User: The target is the PWI domain of the Schizosaccharomyces pombe PWI domain-containing protein C825.05c.

Target sequence: STKFPASYDTKVDMKKVNIEVLKPWIATRLNELIGFEDEVVINFVYGMLEEAVEASKTSDSQNESTLDPRKVQLNLTGFLESNATAFTEELWSLIISASQNQYGIPEKFILE

Starting minibinder: NLSKAERIEMQYKRWKKMMEKAPIKRVERMVGFFEAFVEISENLKNKDEDFLKLYKELLEMFKKEFKKMKKELGIPDN

Computed backbone of the complex, before any changes:
Amino acid sequence: STKFPASYDTKVDMKKVNIEVLKPWIATRLNELIGFEDEVVINFVYGMLEEAVEASKTSDSQNESTLDPRKVQLNLTGFLESNATAFTEELWSLIISASQNQYGIPEKFILE
Amino acid sequence: NLSKAERIEMQYKRWKKMMEKAPIKRVERMVGFFEAFVEISENLKNKDEDFLKLYKELLEMFKKEFKKMKKELGIPDN
């Protein structure tokens, strides 16, 4: 079966994540990987994040993630092929980092 | 520079061009991709109806191509 990074087992409370600060990074990174701006793929990633945050707000379970990085990676593989792994790992790392502080902002974005 | 309508038309043309070069397995995965995206987009609180229409048109485009490719290869529809 498909091997996924150990970080994909980390559970994240998506309502702690400020996805609005992630959106510019997502757009830039996808443009780098694709070689041009593809609004469809960008909006797909935004939509998955928005849905996960909204679902997190209605969840009664404190231990359940509403975003599954395995699903994100698999959904993107059809378009990004091998780049889906790198993108998803990077995004998930940012999401984990963002979830670990009171501002919902990845630590990398706070640093110069 | 580009109006929303022009961006939508540009996106449709790009995805069509990609589809025309794609092997059947990639076309199948694109059907799954757009099925997921249409579902997500319909459930968003502040959905963009113009882009949702684009996503539905792309889904139908890929479904039609997948069906055509299966027929050409002798693969049953189930």

All structures and outcomes discussed here are computed predictions, untested by experiment.

In the binder's first helix, Gln11 rests against target Val40. What does Gln11→Leu do?

Model: This mutant is predicted to bind far worse, so the starting design remains the parent sequence. It cannot be placed reliably on the target, which leaves no contacts to explain the drop.

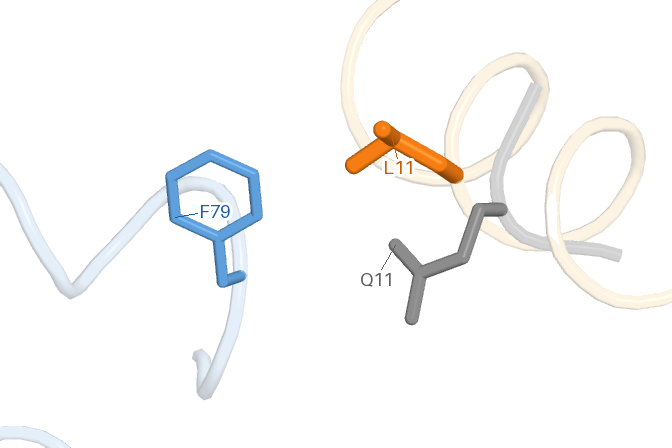
Gln11→Leu with target Phe79, the old binder overlaid on the new pose, showing the old side chain in gray, the new in orange and the target in blue. Dashes in these pictures mark polar contacts in a single prediction; the text counts only contacts that most of the models share.

User: Binder Trp15, on the same helix, touches target Val40, Val41 and Phe79. How does Trp15→Tyr fare?

Model: It is far superior by the score and becomes the parent sequence. Tyrosine gives up target Val41, keeps Val40 and Phe79, and touches and hydrogen-bonds to Asp38. A ring with a hydroxyl probably suits this border between nonpolar and acidic surface.

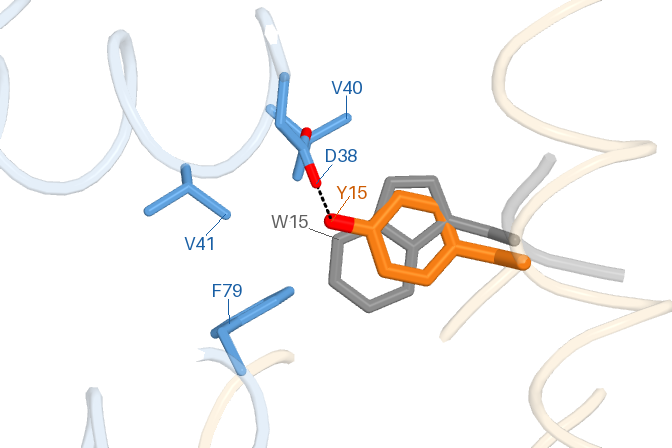
Trp15→Tyr with target Asp38, Val40, Val41 and Phe79.

User: What about Phe37→Thr/Phe51→His? Phe37, in the binder's second helix, covers target Val40, Asn43 and Phe44, while Phe51, in the third, meets target Glu39.

Model: The pair is predicted to bind worse and is dropped. Thr37 reaches only target Phe44, and His51 hydrogen-bonds to target Glu39. Lost nonpolar contact may outweigh the new bond, though neither swap is isolated.

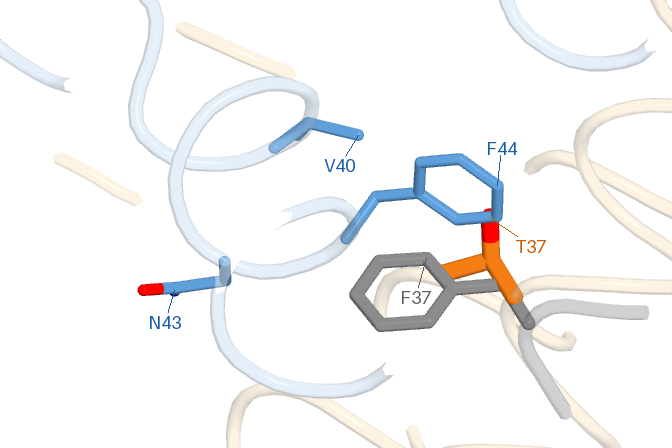
Phe37→Thr with target Val40, Asn43 and Phe44.

User: Binder Lys21, in the first helix, has no lasting target contact, and loop residue Leu44 touches target Gly47. What comes of Lys21→Glu/Leu44→Lys?

Model: By the score it is inferior, so the parent sequence stands. Glu21 finds no steady partner, while Lys44 forms a salt bridge with target Glu50. These contacts do not account for the decline.

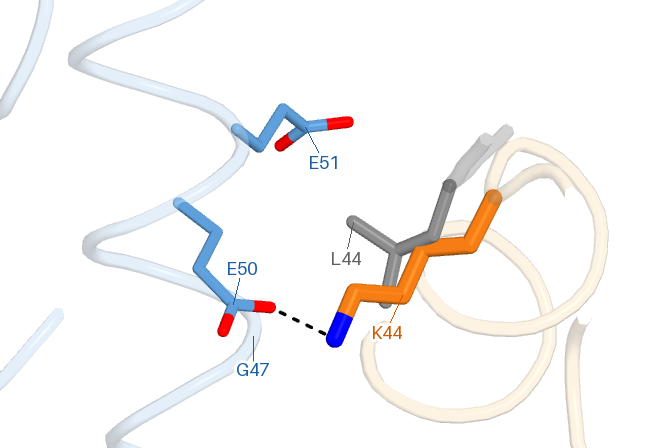
Leu44→Lys with target Gly47, Glu50 and Glu51.

User: And Arg29→Thr, where the second-helix arginine lies against target Thr77?

Model: Predicted binding is about the same, and arginine stays. Threonine only grazes target Gly78, suggesting that the old contact contributes little in this parent sequence.

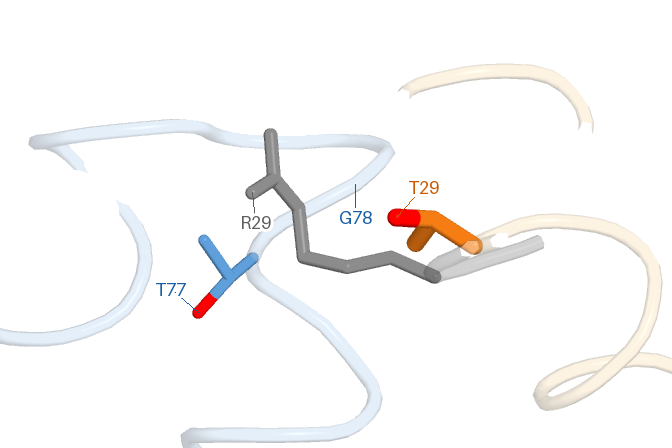
Arg29→Thr with target Thr77 and Gly78.

User: A turn along, binder Phe33 contacts target Val40, Phe44 and Phe79. What happens with Phe33→Ile?

Model: The mutant is roughly level by the score and is not adopted. Isoleucine keeps target Phe44 and Phe79 and trades Val40 for Asn75, so a branched nonpolar side chain seems able to replace the ring.

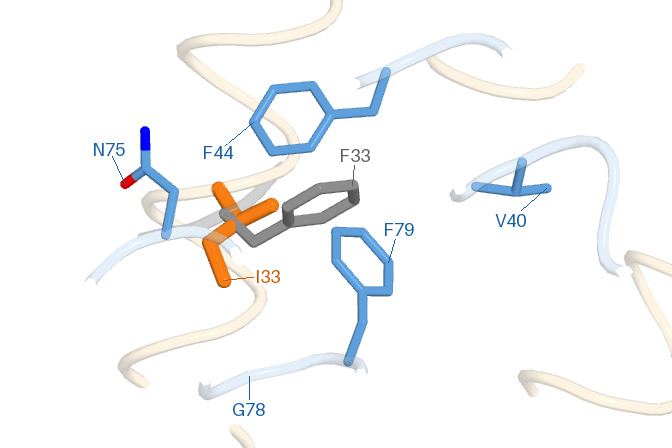
Phe33→Ile with target Val40, Phe44, Asn75 and Phe79.

User: Binder Arg26, in the second helix, hydrogen-bonds to the target's Gly78 backbone and forms a salt bridge with its Glu81. How about Arg26→Leu?

Model: That is predicted to bind worse, so arginine remains. Leucine leans on target Gly78, but its side chain can make neither polar interaction, which is the likely cost.

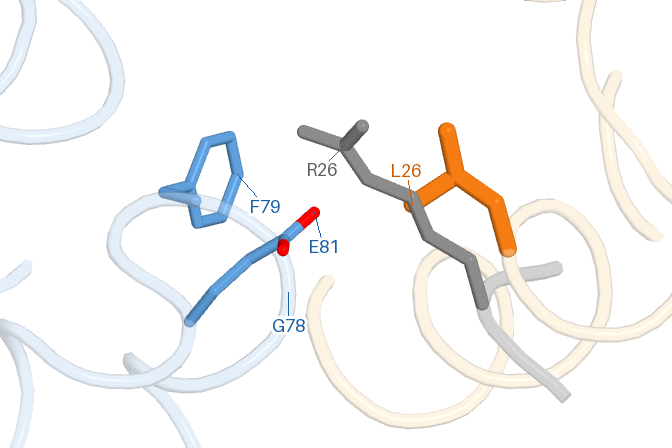
Arg26→Leu with target Gly78, Phe79 and Glu81.

User: Consider Gln11→Met/Asn43→His. Gln11 touches target Val40, and the binder's own Asn43, in the second helix, just brushes target Glu51.

Model: This mutant is inferior by the score and is set aside. Met11 contacts target Asp38 and Val40, while His43 has no stable partner. Binder Arg26 loses its backbone bond and binder Met30 loses target Gly78 and Phe79. Those losses may matter, but cannot be assigned to either swap.

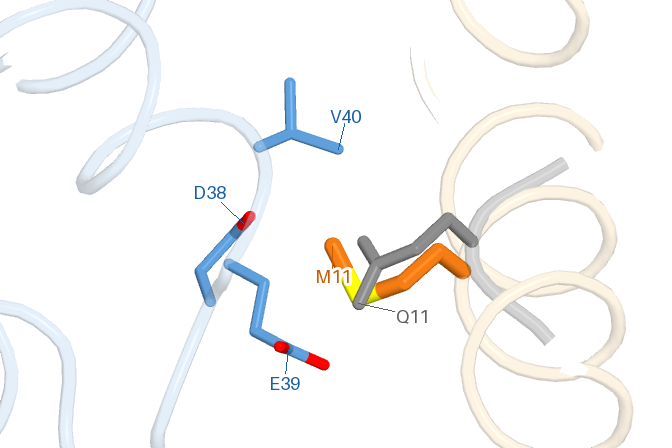
Gln11→Met with target Asp38, Glu39 and Val40.

User: What of Phe37→Val/Asn43→Arg? The phenylalanine spans target Val40, Asn43 and Phe44, and the binder's asparagine hardly reaches target Glu51.

Model: It is predicted to bind better, and both swaps enter the parent sequence. Val37 touches only target Phe44, while Arg43 makes a salt bridge with target Glu51. Binder Arg26 adds a bond to the target's Phe79 backbone. The new polar contacts plausibly help, although the credit belongs to the pair.

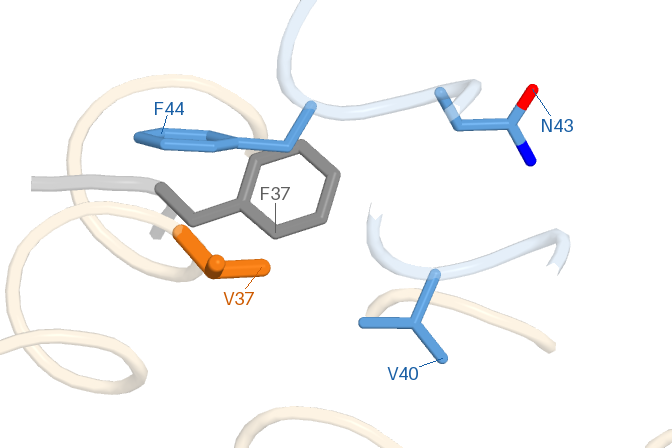
Phe37→Val with target Val40, Asn43 and Phe44.

User: Binder Tyr15 hydrogen-bonds to the target's Asp38 and lies against its Val40 and Phe79. What does Tyr15→His give?

Model: There is little change by the score, and tyrosine is retained. Histidine preserves the hydrogen bond and both nonpolar contacts, so another polar ring can apparently fill the role.

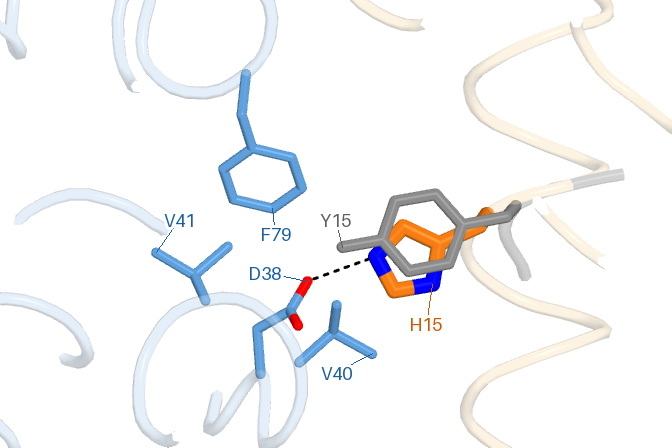
Tyr15→His with target Asp38, Val40, Val41 and Phe79.

User: Tyr15→Val/Phe51→Tyr replaces that same tyrosine, along with the phenylalanine beside target Glu39. How does it compare?

Model: Predicted binding is far worse, and neither swap is kept. Val15 merely skims target Phe79, while Tyr51 hydrogen-bonds to target Glu39. Valine's short reach and lack of a polar group are a plausible cause, though it is not tried alone.

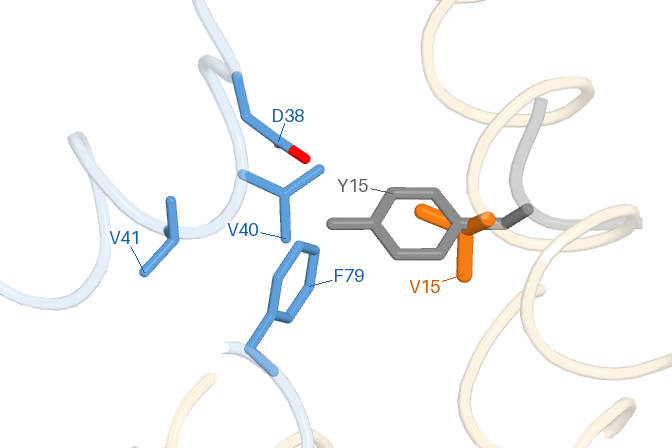
Tyr15→Val with target Asp38, Val40, Val41 and Phe79.

User: Binder Val37 sits on target Phe44, and binder Arg43 pairs with target Glu51. What about Val37→Leu/Arg43→Asn?

Model: The mutant is inferior by the score, leaving the parent sequence unchanged. Leu37 still meets target Phe44, but the restored asparagine scarcely contacts target Glu51. This fits a useful salt bridge from binder position 43, without excluding a cost from leucine.

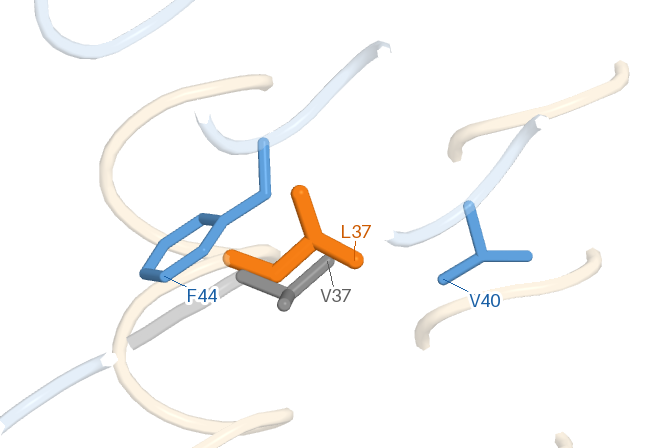
Val37→Leu with target Val40 and Phe44.

User: In the binder's loop, Leu44 touches target Gly47. What does Leu44→Thr do?

Model: It is predicted to bind about equally well, and leucine stays. Threonine makes only glancing contact with target Gly47 and Glu50, so close packing here appears dispensable.

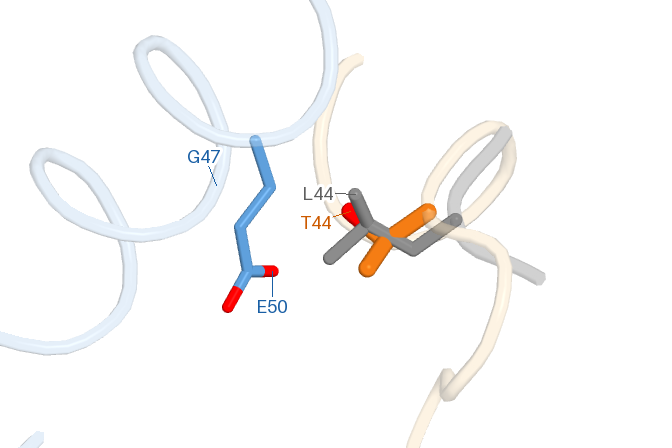
Leu44→Thr with target Gly47 and Glu50.

User: Take Gln11→Phe/Arg26→Ile. Gln11 contacts target Val40, while Arg26 bonds to the target backbone at Gly78 and Phe79 and pairs with target Glu81.

Model: By the score this is far inferior, and it is discarded. Phe11 spreads over target Asp38, Glu39 and Val40, but Ile26 only brushes target Glu81. The missing polar interactions echo Arg26→Leu and probably contribute, as may the loss of glutamine.

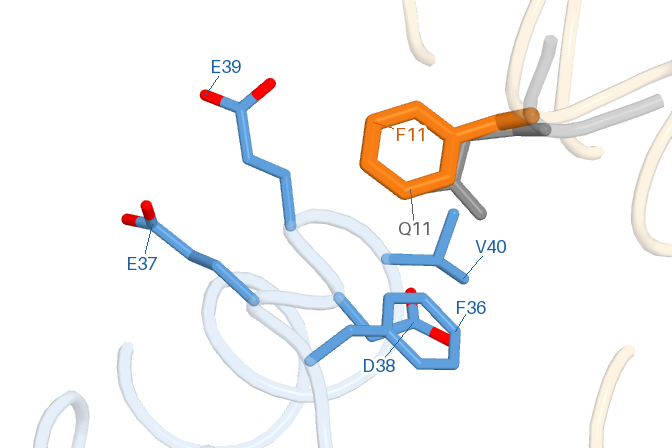
Gln11→Phe with target Asp38, Glu39 and Val40.

User: Binder Arg14, in the first helix, lies on the target's Phe36 and hydrogen-bonds to its Glu37 backbone. How does Arg14→Ala fare?

Model: It is predicted to bind worse, so arginine is kept. Alanine makes no steady contact, presumably because it is too short to reach this target loop.

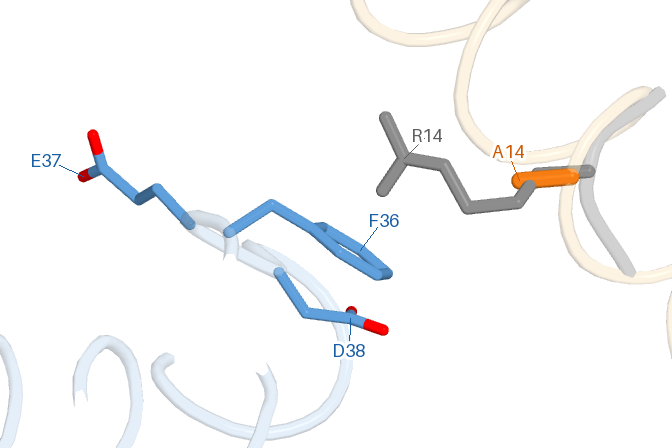
Arg14→Ala with target Phe36, Glu37 and Asp38.

User: And Arg14→Tyr/Arg29→His? Arg14 has those same contacts, and Arg29 now touches the target's Gly78 and forms a salt bridge with its Glu81.

Model: The pair is far inferior by the score and goes no further. Tyr14 keeps target Phe36 without the backbone bond, and His29 keeps target Gly78 without the salt bridge. Removing positive charge beside such an acidic surface probably hurts, though each swap's share is unclear.

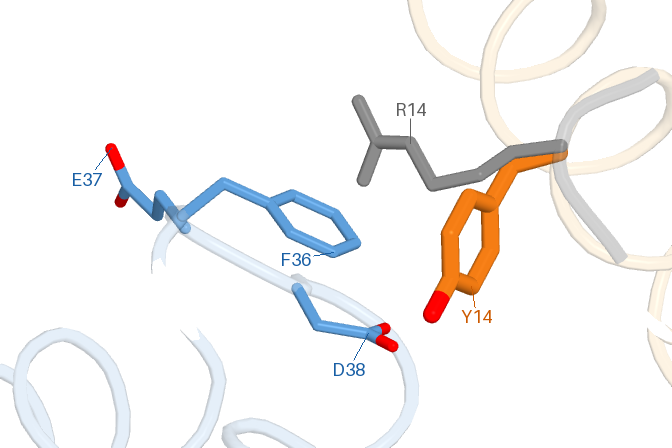
Arg14→Tyr with target Phe36, Glu37 and Asp38.

User: Binder Ile40, in the second helix, nestles against target Phe44, Gly47 and Met48. What comes of Ile40→Val?

Model: It is slightly superior by the score and becomes the parent sequence. Valine keeps the same partners, and binder Arg43 now packs against target Glu51 as well as pairing with it. The smaller side chain may let the helices settle closer, but the evidence is thin.

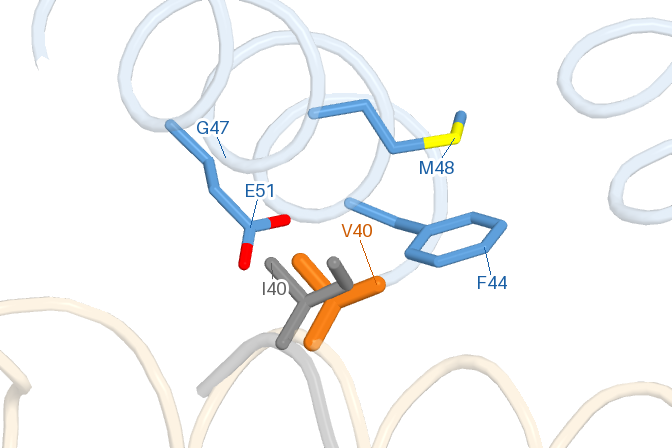
Ile40→Val with target Phe44, Gly47, Met48 and Glu51.

User: What about Arg26→Lys/Phe51→Trp? Arg26 engages target Glu81 and the backbone of target Gly78 and Phe79, while Phe51 rests on target Glu39.

Model: This mutant is predicted to bind better, and both swaps are carried forward. Lys26 preserves the salt bridge and backbone bonds, and Trp51 still lies against target Glu39. With the partners unchanged, the contacts reveal neither the cause nor which swap helps.

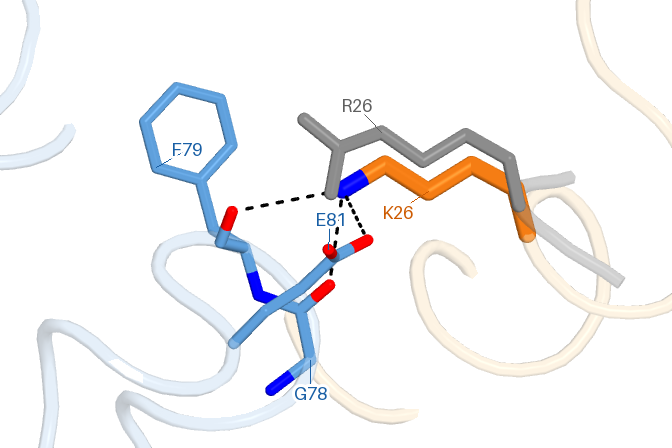
Arg26→Lys with target Gly78, Phe79 and Glu81.

User: Which design is best overall, and what does this target want from a binder?

Model: The best carries Trp15→Tyr/Arg26→Lys/Phe37→Val/Ile40→Val/Asn43→Arg/Phe51→Trp. It is predicted to bind far better than the start, with a confidently modelled interface.

Its sequence is: NLSKAERIEMQYKRYKKMMEKAPIKKVERMVGFFEAVVEVSERLKNKDEDWLKLYKELLEMFKKEFKKMKKELGIPDN

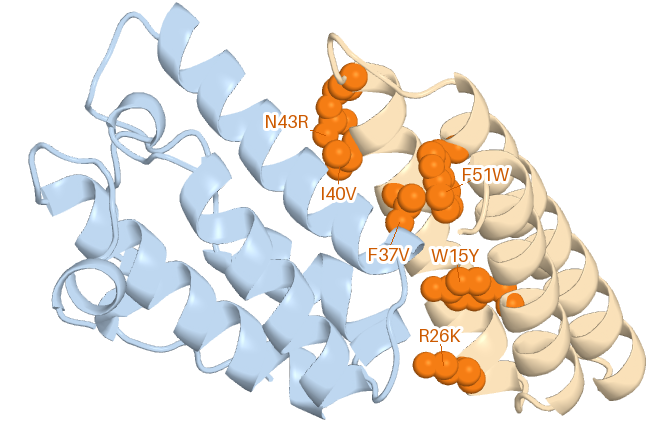
The final complex, with the target in pale blue, the binder in pale orange and side chains that differ from the start as orange spheres.

The predictions favor a nonpolar center, with binder positions 30, 33, 34, 36, 37 and 40 covering target Val40, Phe44, Met48 and Phe79. Bulk seems optional there, since valine serves at binder positions 37 and 40 and isoleucine is tolerated at 33. The clearest preference is at binder position 15, for a polar ring, tyrosine or histidine, that touches this patch while hydrogen-bonding to target Asp38.

Around the center, they favor long, positively charged side chains: binder Arg14 at the target's Glu37 backbone, lysine or arginine at binder position 26 for target Glu81 and the nearby backbone, and probably binder Arg43 facing target Glu51. Binder position 11 is best left as glutamine, and 51 accommodates phenylalanine or tryptophan.

They disfavor nonpolar replacements at binder positions 11 and 26 and short side chains at 14 and 15, though some of that evidence comes from paired swaps. An added salt bridge or hydrogen bond does not guarantee better predicted binding, as the mutants with binder Lys44, His51 and Tyr51 show.